A phenylalanine on a loop of the target, an MmcQ/YjbR family DNA-binding protein from Bacteroidales, sits at the centre of the site that this nanobody design covers.

Target sequence: MDIEALRDYCLSKGLATECFPFDETTLVFKVGSKMFAWVDLENPEWVILKSDPDEAIDLRDRYADILPAYHMNKKHWIQVRLEGGVPARVLKELVDCSYRLVIAKMTRKERMSLFPDGKYF

Starting nanobody: QVQLVESGGGLVQAGGSLRLSCTASGRSISGYNMAWFRQAPGKERDRVSAIIYDDDIPWYHDSVKGRFTISRDNAKNTVYLQMNSLKPEDTAVYYCAATTSEDLRYESNYQYWGQGTQVTVSS

This is the structural model for those sequences.
């Protein structure tokens, strides 16, 4: 799965947008105010995703191309090599998990404002 | 409204480490994007690192990537900059800044600034 396919998939998520909050090369995908994925376009071989801490440990054990997110030093963020040993199906599942995790951390008010029908799968 | 106070600067030998702290008063920093800037004598002020509120997604200038780590503790109303493997070119006054803008690129978007703390790295 290349970076263009990743971008298209991230933007296919409900109310997903993209922005460059830090510089011209740090591409961030958001739902509402929450960032669920980002890529450094100068080093586009990695996507940074949110993950459950216990699941992140299991993923890193199973896939050589999944690492703790560099510079973030957080148990909740992983980096996944694009066009590597992680199948596209698995990468899409990881994007979906990140998207759901950031929505789950929203306040009820914010979540209802974005998804008044309660549908965000 | 928000007052920012930097601390932790000082003199250190090349290869050494320092941790800068920026403690806010008046309001919680939980709603603010935060950044560290630095200004060497005779130079323009440059953004060194930034961190997005809520998600704690960090950004680093290429000159410090891999050596510096920004972090935030909302309970202590404090932002940190851990500086490792320091070099003489890191010598500068370091400033903490805060903004509600989603665009962290431009110095003019930052609403609140600390007084600065001096970092001096000797060879």
């Amino acid at each position: 799965m290349d970076i263009e396919a990743l971008r298209d998939y991230c933007l296919s998520k409900g109310l997903a947008t993209e922005c460059f909050p830090f510089d011209e090369t740090t591409l961030v995908f958001k739902v509402g105010s929450k960032m669920f994925a980002w890529v450094d376009l100068e080093n586009p071989e990695w996507v940074i995703l949110k993950s459950d801490p216990d699941e992140a440990i299991d993923l890193r054990d199973r896939y050589a191309d999944i690492l703790p997110a560099y510079h973030m030093n957080k148990k909740h963020w992983i980096q996944v090599r694009l066009e590597g040993g992680v199948p596209a199906r698995v990468l899409k599942e990881l994007v979906d998990c990140s998207y759901r995790l950031v929505i789950a951390k929203m306040t009820r008010k914010e979540r209802m404002s974005l998804f008044p029908d309660g549908k965000y799968f | 409204q928000v007052q920012l106070v930097e601390s932790g600067g000082g003199l250190v030998q090349a290869g050494g480490s320092l941790r800068l702290s920026c403690t806010a008063s008046g309001r919680s920093i939980s709603g603010y994007n935060m950044a560290w800037f630095r200004q060497a004598p005779g130079k323009e002020r440059d953004r060194v690192s930034a961190i997005i509120y809520d998600d704690d997604i960090p950004w680093y200038h290429d000159s410090v990537k891999g050596r510096f780590t920004i972090s935030r503790d909302n309970a202590k109303n404090t932002v940190y900059l851990q500086m490792n493997s320091l070099k003489p070119e890191d010598t500068a006054v370091y400033y903490c800044a805060a903004t509600t803008s989603e665009d962290l690129r431009y110095e003019s978007n930052y609403q609140y600034w600390g007084q600065g703390t001096q970092v001096t790295v000797s060879s």

Residues are numbered sequentially along each chain, without an antibody numbering scheme. All structures and binding outcomes here are computed predictions, with no affinity measurements behind them.

That phenylalanine is target F22. Binder CDR2 and CDR3 surround it, and framework R47 hydrogen-bonds to its backbone. Nearby, the target's strands present hydrophobic M35, W38 and W77 and charged K30 and K34. Each mutant is built on and compared with the template, meaning the best design so far.

What happens when CDR2 takes A50S and D54N together? Binder A50 lies against target F22, and binder D54 forms a salt bridge with target K34. The modelled interaction gets weaker, and the mutant cannot be placed reliably. A hydroxyl beside the ring or the loss of a charge pair could be responsible.

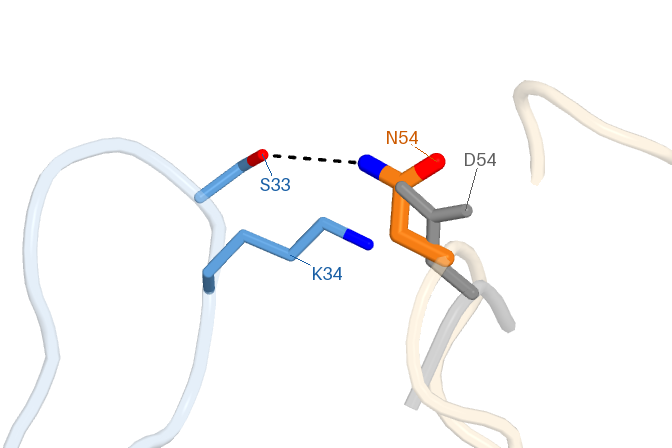
D54N near target S33 and K34, with the old side chain gray, the new one orange and target residues blue. In every panel, a dashed line is a polar contact in that particular model; the text follows the consensus of the predictions, so the two can differ.

How does A50W fare alongside R105D? Binder A50 touches target F22, while R105 in CDR3 rests against target F22 and D23. Predicted binding weakens, with no dependable pose. Tryptophan may crowd the ring, and aspartate may be repelled by target D23 and E24, but the two effects cannot be separated.

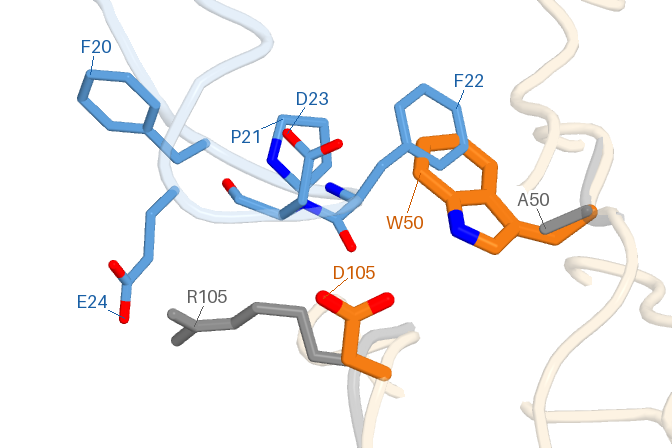
R105D and A50W overlaid on the template's pose, with the target loop from F20 to E24.

What does the isomer swap I57L do? In CDR2, I57 meets a hydrophobic patch of target F22, M35, W38 and W77. The modelled interaction gets much stronger, and this mutant becomes the template. L57 keeps the first three partners and exchanges W77 for target M72. Binder D55 now lies against target W77, and binder D56 gives up its salt bridge to target K74. Leucine branches farther from the backbone, which probably lets the loop settle better into the patch.

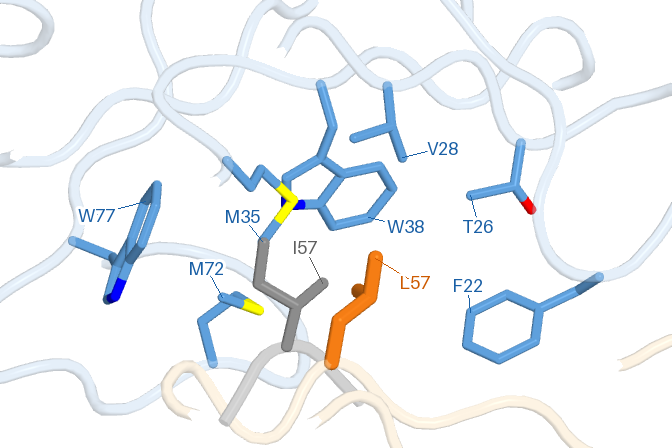
I57L among target F22, M35, W38, M72 and W77.

What comes of pairing D54Y with D55I in CDR2? Binder D54 is salt-bridged to target K34; binder D55 is salt-bridged to target K50 and touches target M35 and W77. The result is a weaker modelled interaction. Y54 hydrogen-bonds to the backbone of target S33 and M35, and I55 contacts target M35, M72 and W77. These gains apparently fail to repay the loss of both salt bridges.

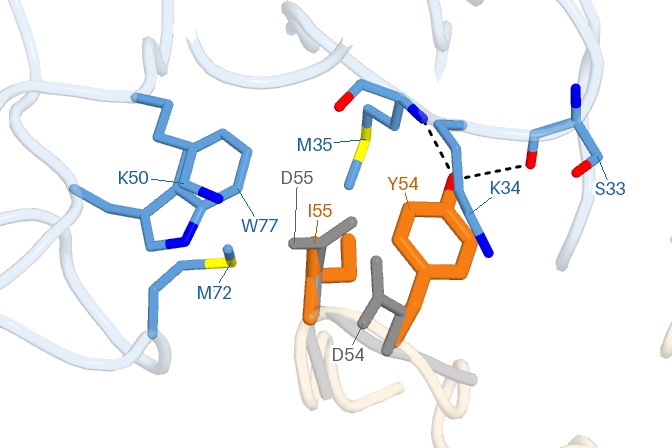
D54Y and D55I with target S33, K34, M35, K50, M72 and W77.

What about Y53K in CDR2 with D103Q in CDR3? Binder Y53 only grazes target K34, and binder D103 only grazes target P21. The modelled interaction strengthens, so both substitutions enter the template. K53 finds no lasting partner, but Q103 hydrogen-bonds to the backbone of target F20. Binder R105 gains a salt bridge to target E24, while binder D55 loses its bridge to target K50. Shedding negative charge near an acidic target loop may help, though neither substitution can be credited alone.

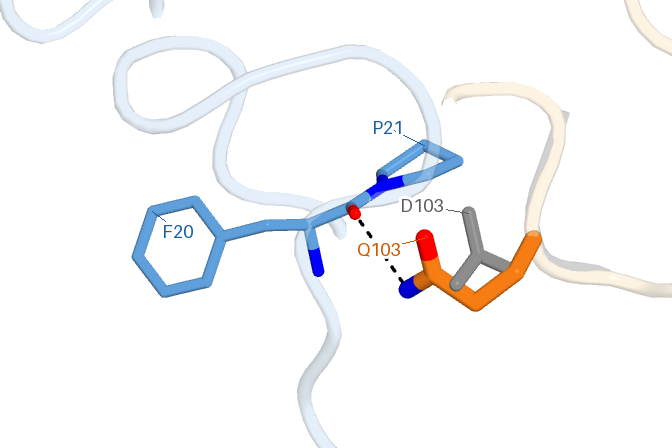
D103Q beside target F20 and P21.

How does the design respond to I51W? This CDR2 isoleucine has no steady contact with the target. The modelled interaction becomes much weaker. W51 just brushes target F22, and binder P58 leaves target H71. Position 51 usually faces a nanobody's core, so the bulky ring may distort the loop from within.

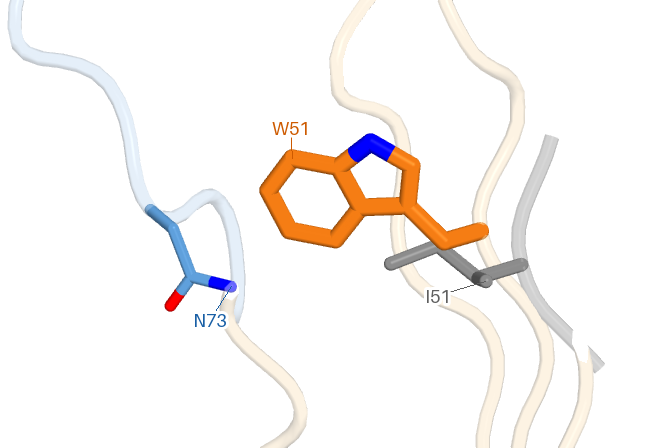
I51W with target N73.

What is the effect of W59F? Binder W59, in CDR2, lies against target F22 and hydrogen-bonds to target D23. Predicted binding weakens sharply. F59 still touches F22 and reaches target T26, but the bond to D23 is gone, as is the one between binder Q103 and target F20. Phenylalanine has no ring NH to donate, a likely part of the cost.

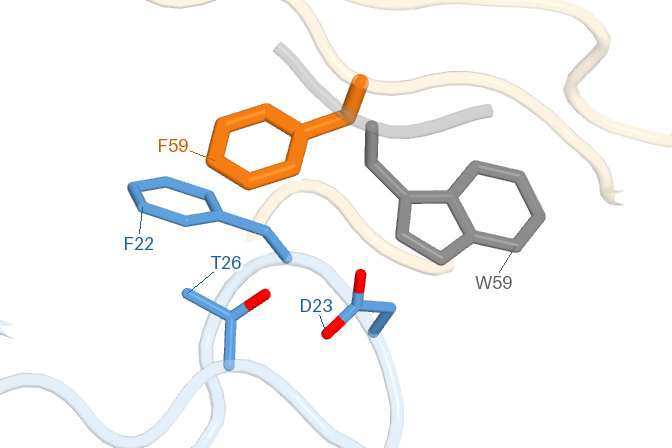
W59F with target F22, D23 and T26.

Does side-chain length matter in D54E? Binder D54 makes the salt bridge to target K34. The modelled interaction is essentially unchanged, and the template keeps aspartate. E54 preserves the bridge and also lies along the lysine, suggesting that a flexible partner can accommodate either acid.

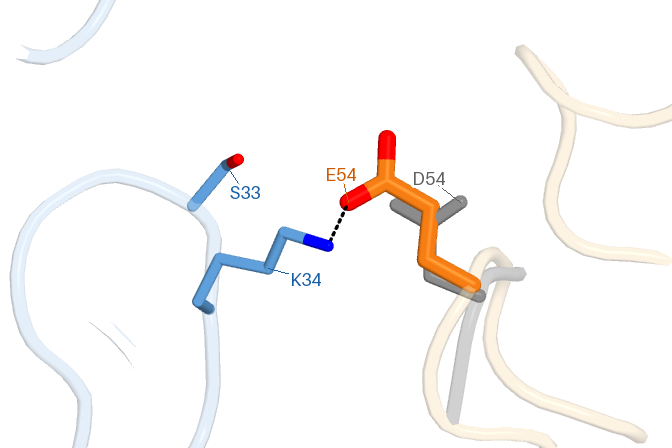
D54E beside target S33 and K34.

Where does A50P lead? The methyl group of binder A50 sits against target F22. The modelled interaction is far weaker, and no trustworthy pose emerges. Proline removes a backbone NH and restricts the chain, which may disturb the strand leading into CDR2. With the serine and tryptophan mutants, this suggests little freedom at position 50, although only proline is tested alone.

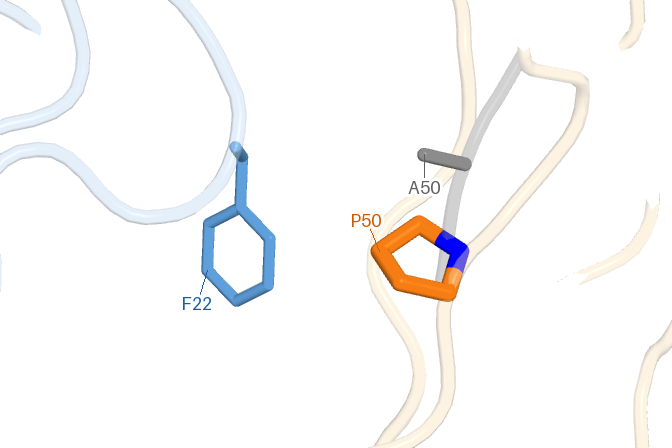
A50P next to target F22.

How do L57F and R105S behave together? Binder L57 touches target F22, M35, W38 and M72, while binder R105 touches target F22 and pairs with target E24. A large weakening of the modelled interaction follows. F57 contacts target M35, W38, M72 and W77, and S105 makes a backbone-to-backbone hydrogen bond with target P21. Both positions lose F22 and the salt bridge disappears, so either substitution could be costly.

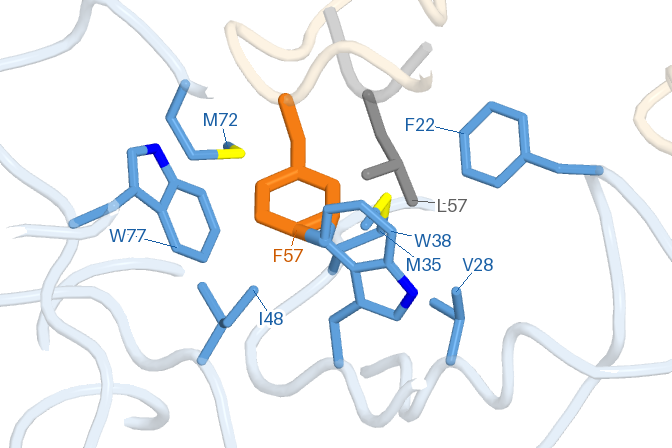
L57F among target F22, V28, M35, W38, M72 and W77.

What if I52F and R105Y add two aromatic rings? Binder I52, in CDR2, contacts target P21 and F22, and binder R105 contacts target F22 and is salt-bridged to target E24. The modelled interaction gets much weaker, leaving the pose uncertain. The rings may crowd F22, and tyrosine cannot supply arginine's charge, but this mutant does not distinguish those explanations.

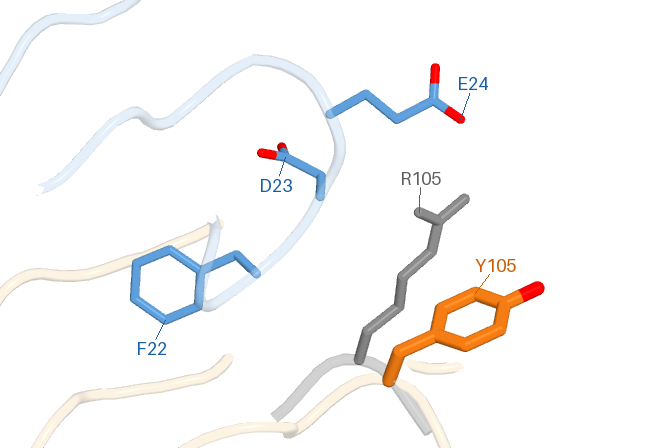
R105Y overlaid on the template's pose, with target F22, D23 and E24.

How does W59R play out? The binder's tryptophan provides both a surface for target F22 and a hydrogen bond to target D23. Predicted binding is far weaker, with no reliable placement. Arginine could in principle pair with D23, but it lacks the rigid aromatic face. Taken with W59F, this suggests that the position needs the ring and the donor together.

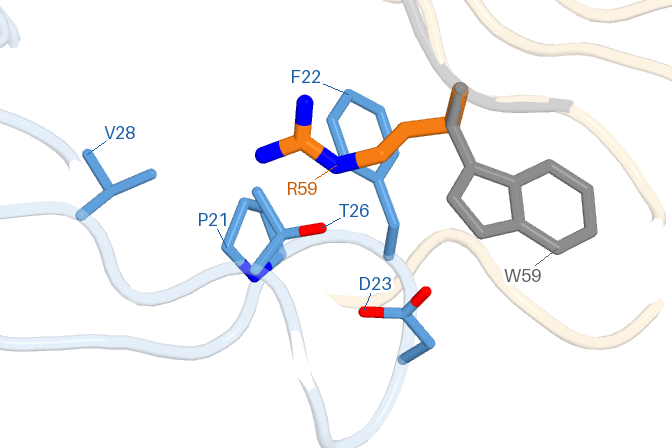
W59R overlaid on the template's pose, with target P21, F22, D23, T26 and V28.

What follows from E102W in CDR3? Binder E102 forms a salt bridge with target K30. The modelled interaction gets stronger, and W102 joins the template. Its ring spreads over target C19, V28, K30 and S33. Binder K53 now hydrogen-bonds to the backbone of target S33, though it sits near the like charge of target K34. Binder D55 regains target K50, and binder Q103 loses its bond to target F20. Covering this largely nonpolar surface, including the lysine's hydrocarbon stem, seems worth more than the charge pair.

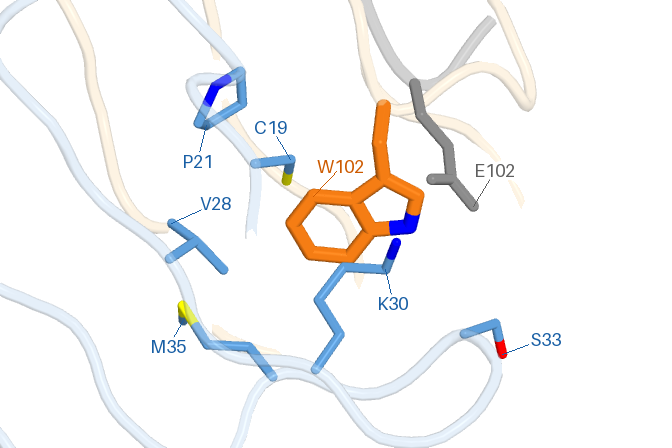
E102W with target C19, P21, V28, K30, S33 and M35.

What does L57I, a return to the starting residue, do in this template? Binder L57 sits among target F22, M35, W38 and M72. The modelled interaction weakens greatly, and the mutant has no convincing pose. This agrees with the earlier swap in the other direction: the patch appears to distinguish side-chain shapes even at equal size.

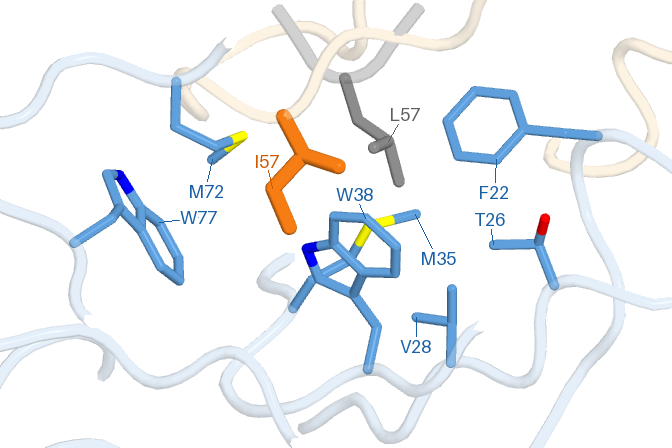
L57I among target F22, M35, W38, M72 and W77.

How is L104F received? In CDR3, L104 lies against target P21 and F22, and its backbone hydrogen-bonds to that of P21. The mutant's modelled interaction is much weaker. F104 keeps all those contacts, so they do not explain a drop this large. Binder W102 does lose target V28, hinting that the larger ring displaces its neighbour.

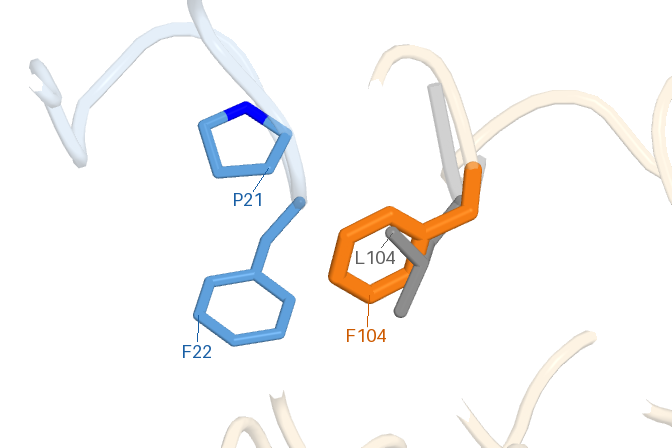
L104F against target P21 and F22.

And what of L104Q? It replaces the same leucine, which touches target P21 and F22, with a polar side chain of similar size. The modelled interaction again weakens by a wide margin. Q104 keeps the backbone bond but loses the side-chain packing, while binder W102 loses target V28 and binder K53 its bond to target S33. Since phenylalanine also fares poorly, both shape and nonpolar character probably matter here.

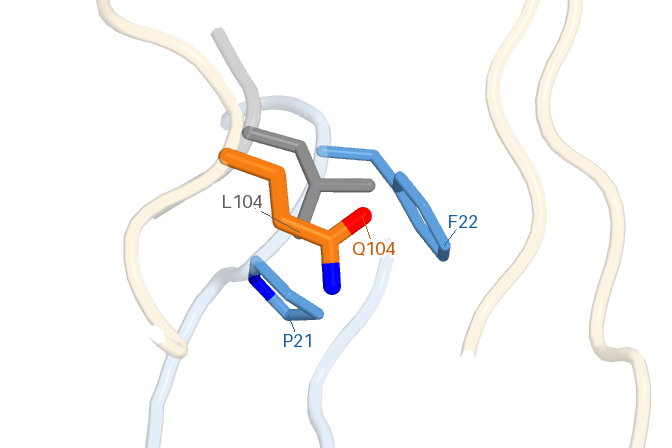
L104Q against target P21 and F22.

What changes with W102D? Binder W102 covers target C19, V28, K30 and S33. The modelled interaction gets weaker. D102 forms a salt bridge with K30, and binder Q103 recovers its bond to target F20, but the ring's packing is lost, along with the links from binder K53 to target S33 and binder D55 to target K50. Both acids rank below tryptophan, which supports the idea that surface coverage matters more here.

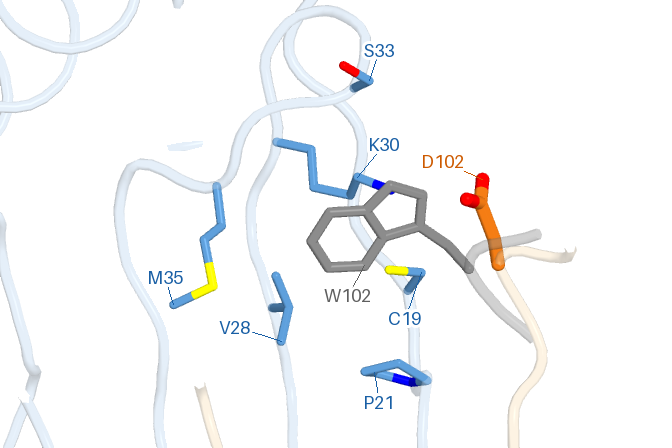
W102D with target C19, P21, V28, K30, S33 and M35.

What does I52F do on its own? In this template, binder I52 touches target F22. The modelled interaction is much weaker. F52 contacts both P21 and F22 of the target, but binder D55 loses target M35 and binder W102 loses target V28. The ring may wedge the surrounding residues away from the surface.

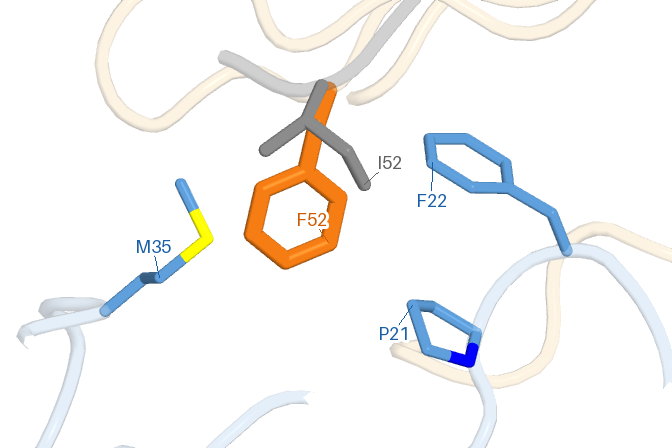
I52F with target P21, F22 and M35.

The best design overall is the template carrying Y53K, I57L, E102W and D103Q. Its modelled interaction is much stronger than that of the starting nanobody, and its interface is predicted with confidence.

Final nanobody: QVQLVESGGGLVQAGGSLRLSCTASGRSISGYNMAWFRQAPGKERDRVSAIIKDDDLPWYHDSVKGRFTISRDNAKNTVYLQMNSLKPEDTAVYYCAATTSWQLRYESNYQYWGQGTQVTVSS

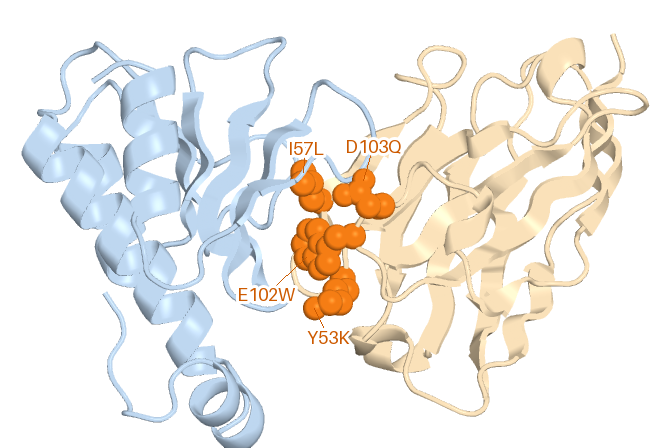
The final complex, with the target pale blue, the binder pale orange and the side chains that differ from the start as orange spheres.

The predictions favor a close-fitting enclosure around target F22, made of binder A50, I52, L57, W59, L104 and R105, with binder R47 holding the loop's backbone. Position 57 does best with leucine, which also reaches target M35, W38 and M72. Position 59 favors tryptophan, offering a ring to F22 and a hydrogen bond to target D23, and position 104 favors leucine against target P21 and F22. At binder position 102, a broad aromatic side chain over target C19, V28 and K30 is preferred to an acid.

Around that centre, the models accept either acid at binder position 54, facing target K34. They also retain binder D55 opposite target K50 and binder R105 beside the acidic loop, although neither is changed alone. The predictions argue against proline at binder position 50, larger rings at 51, 52 and 104, isoleucine at 57, a polar side chain at 104, and any loss of the tryptophan at 59.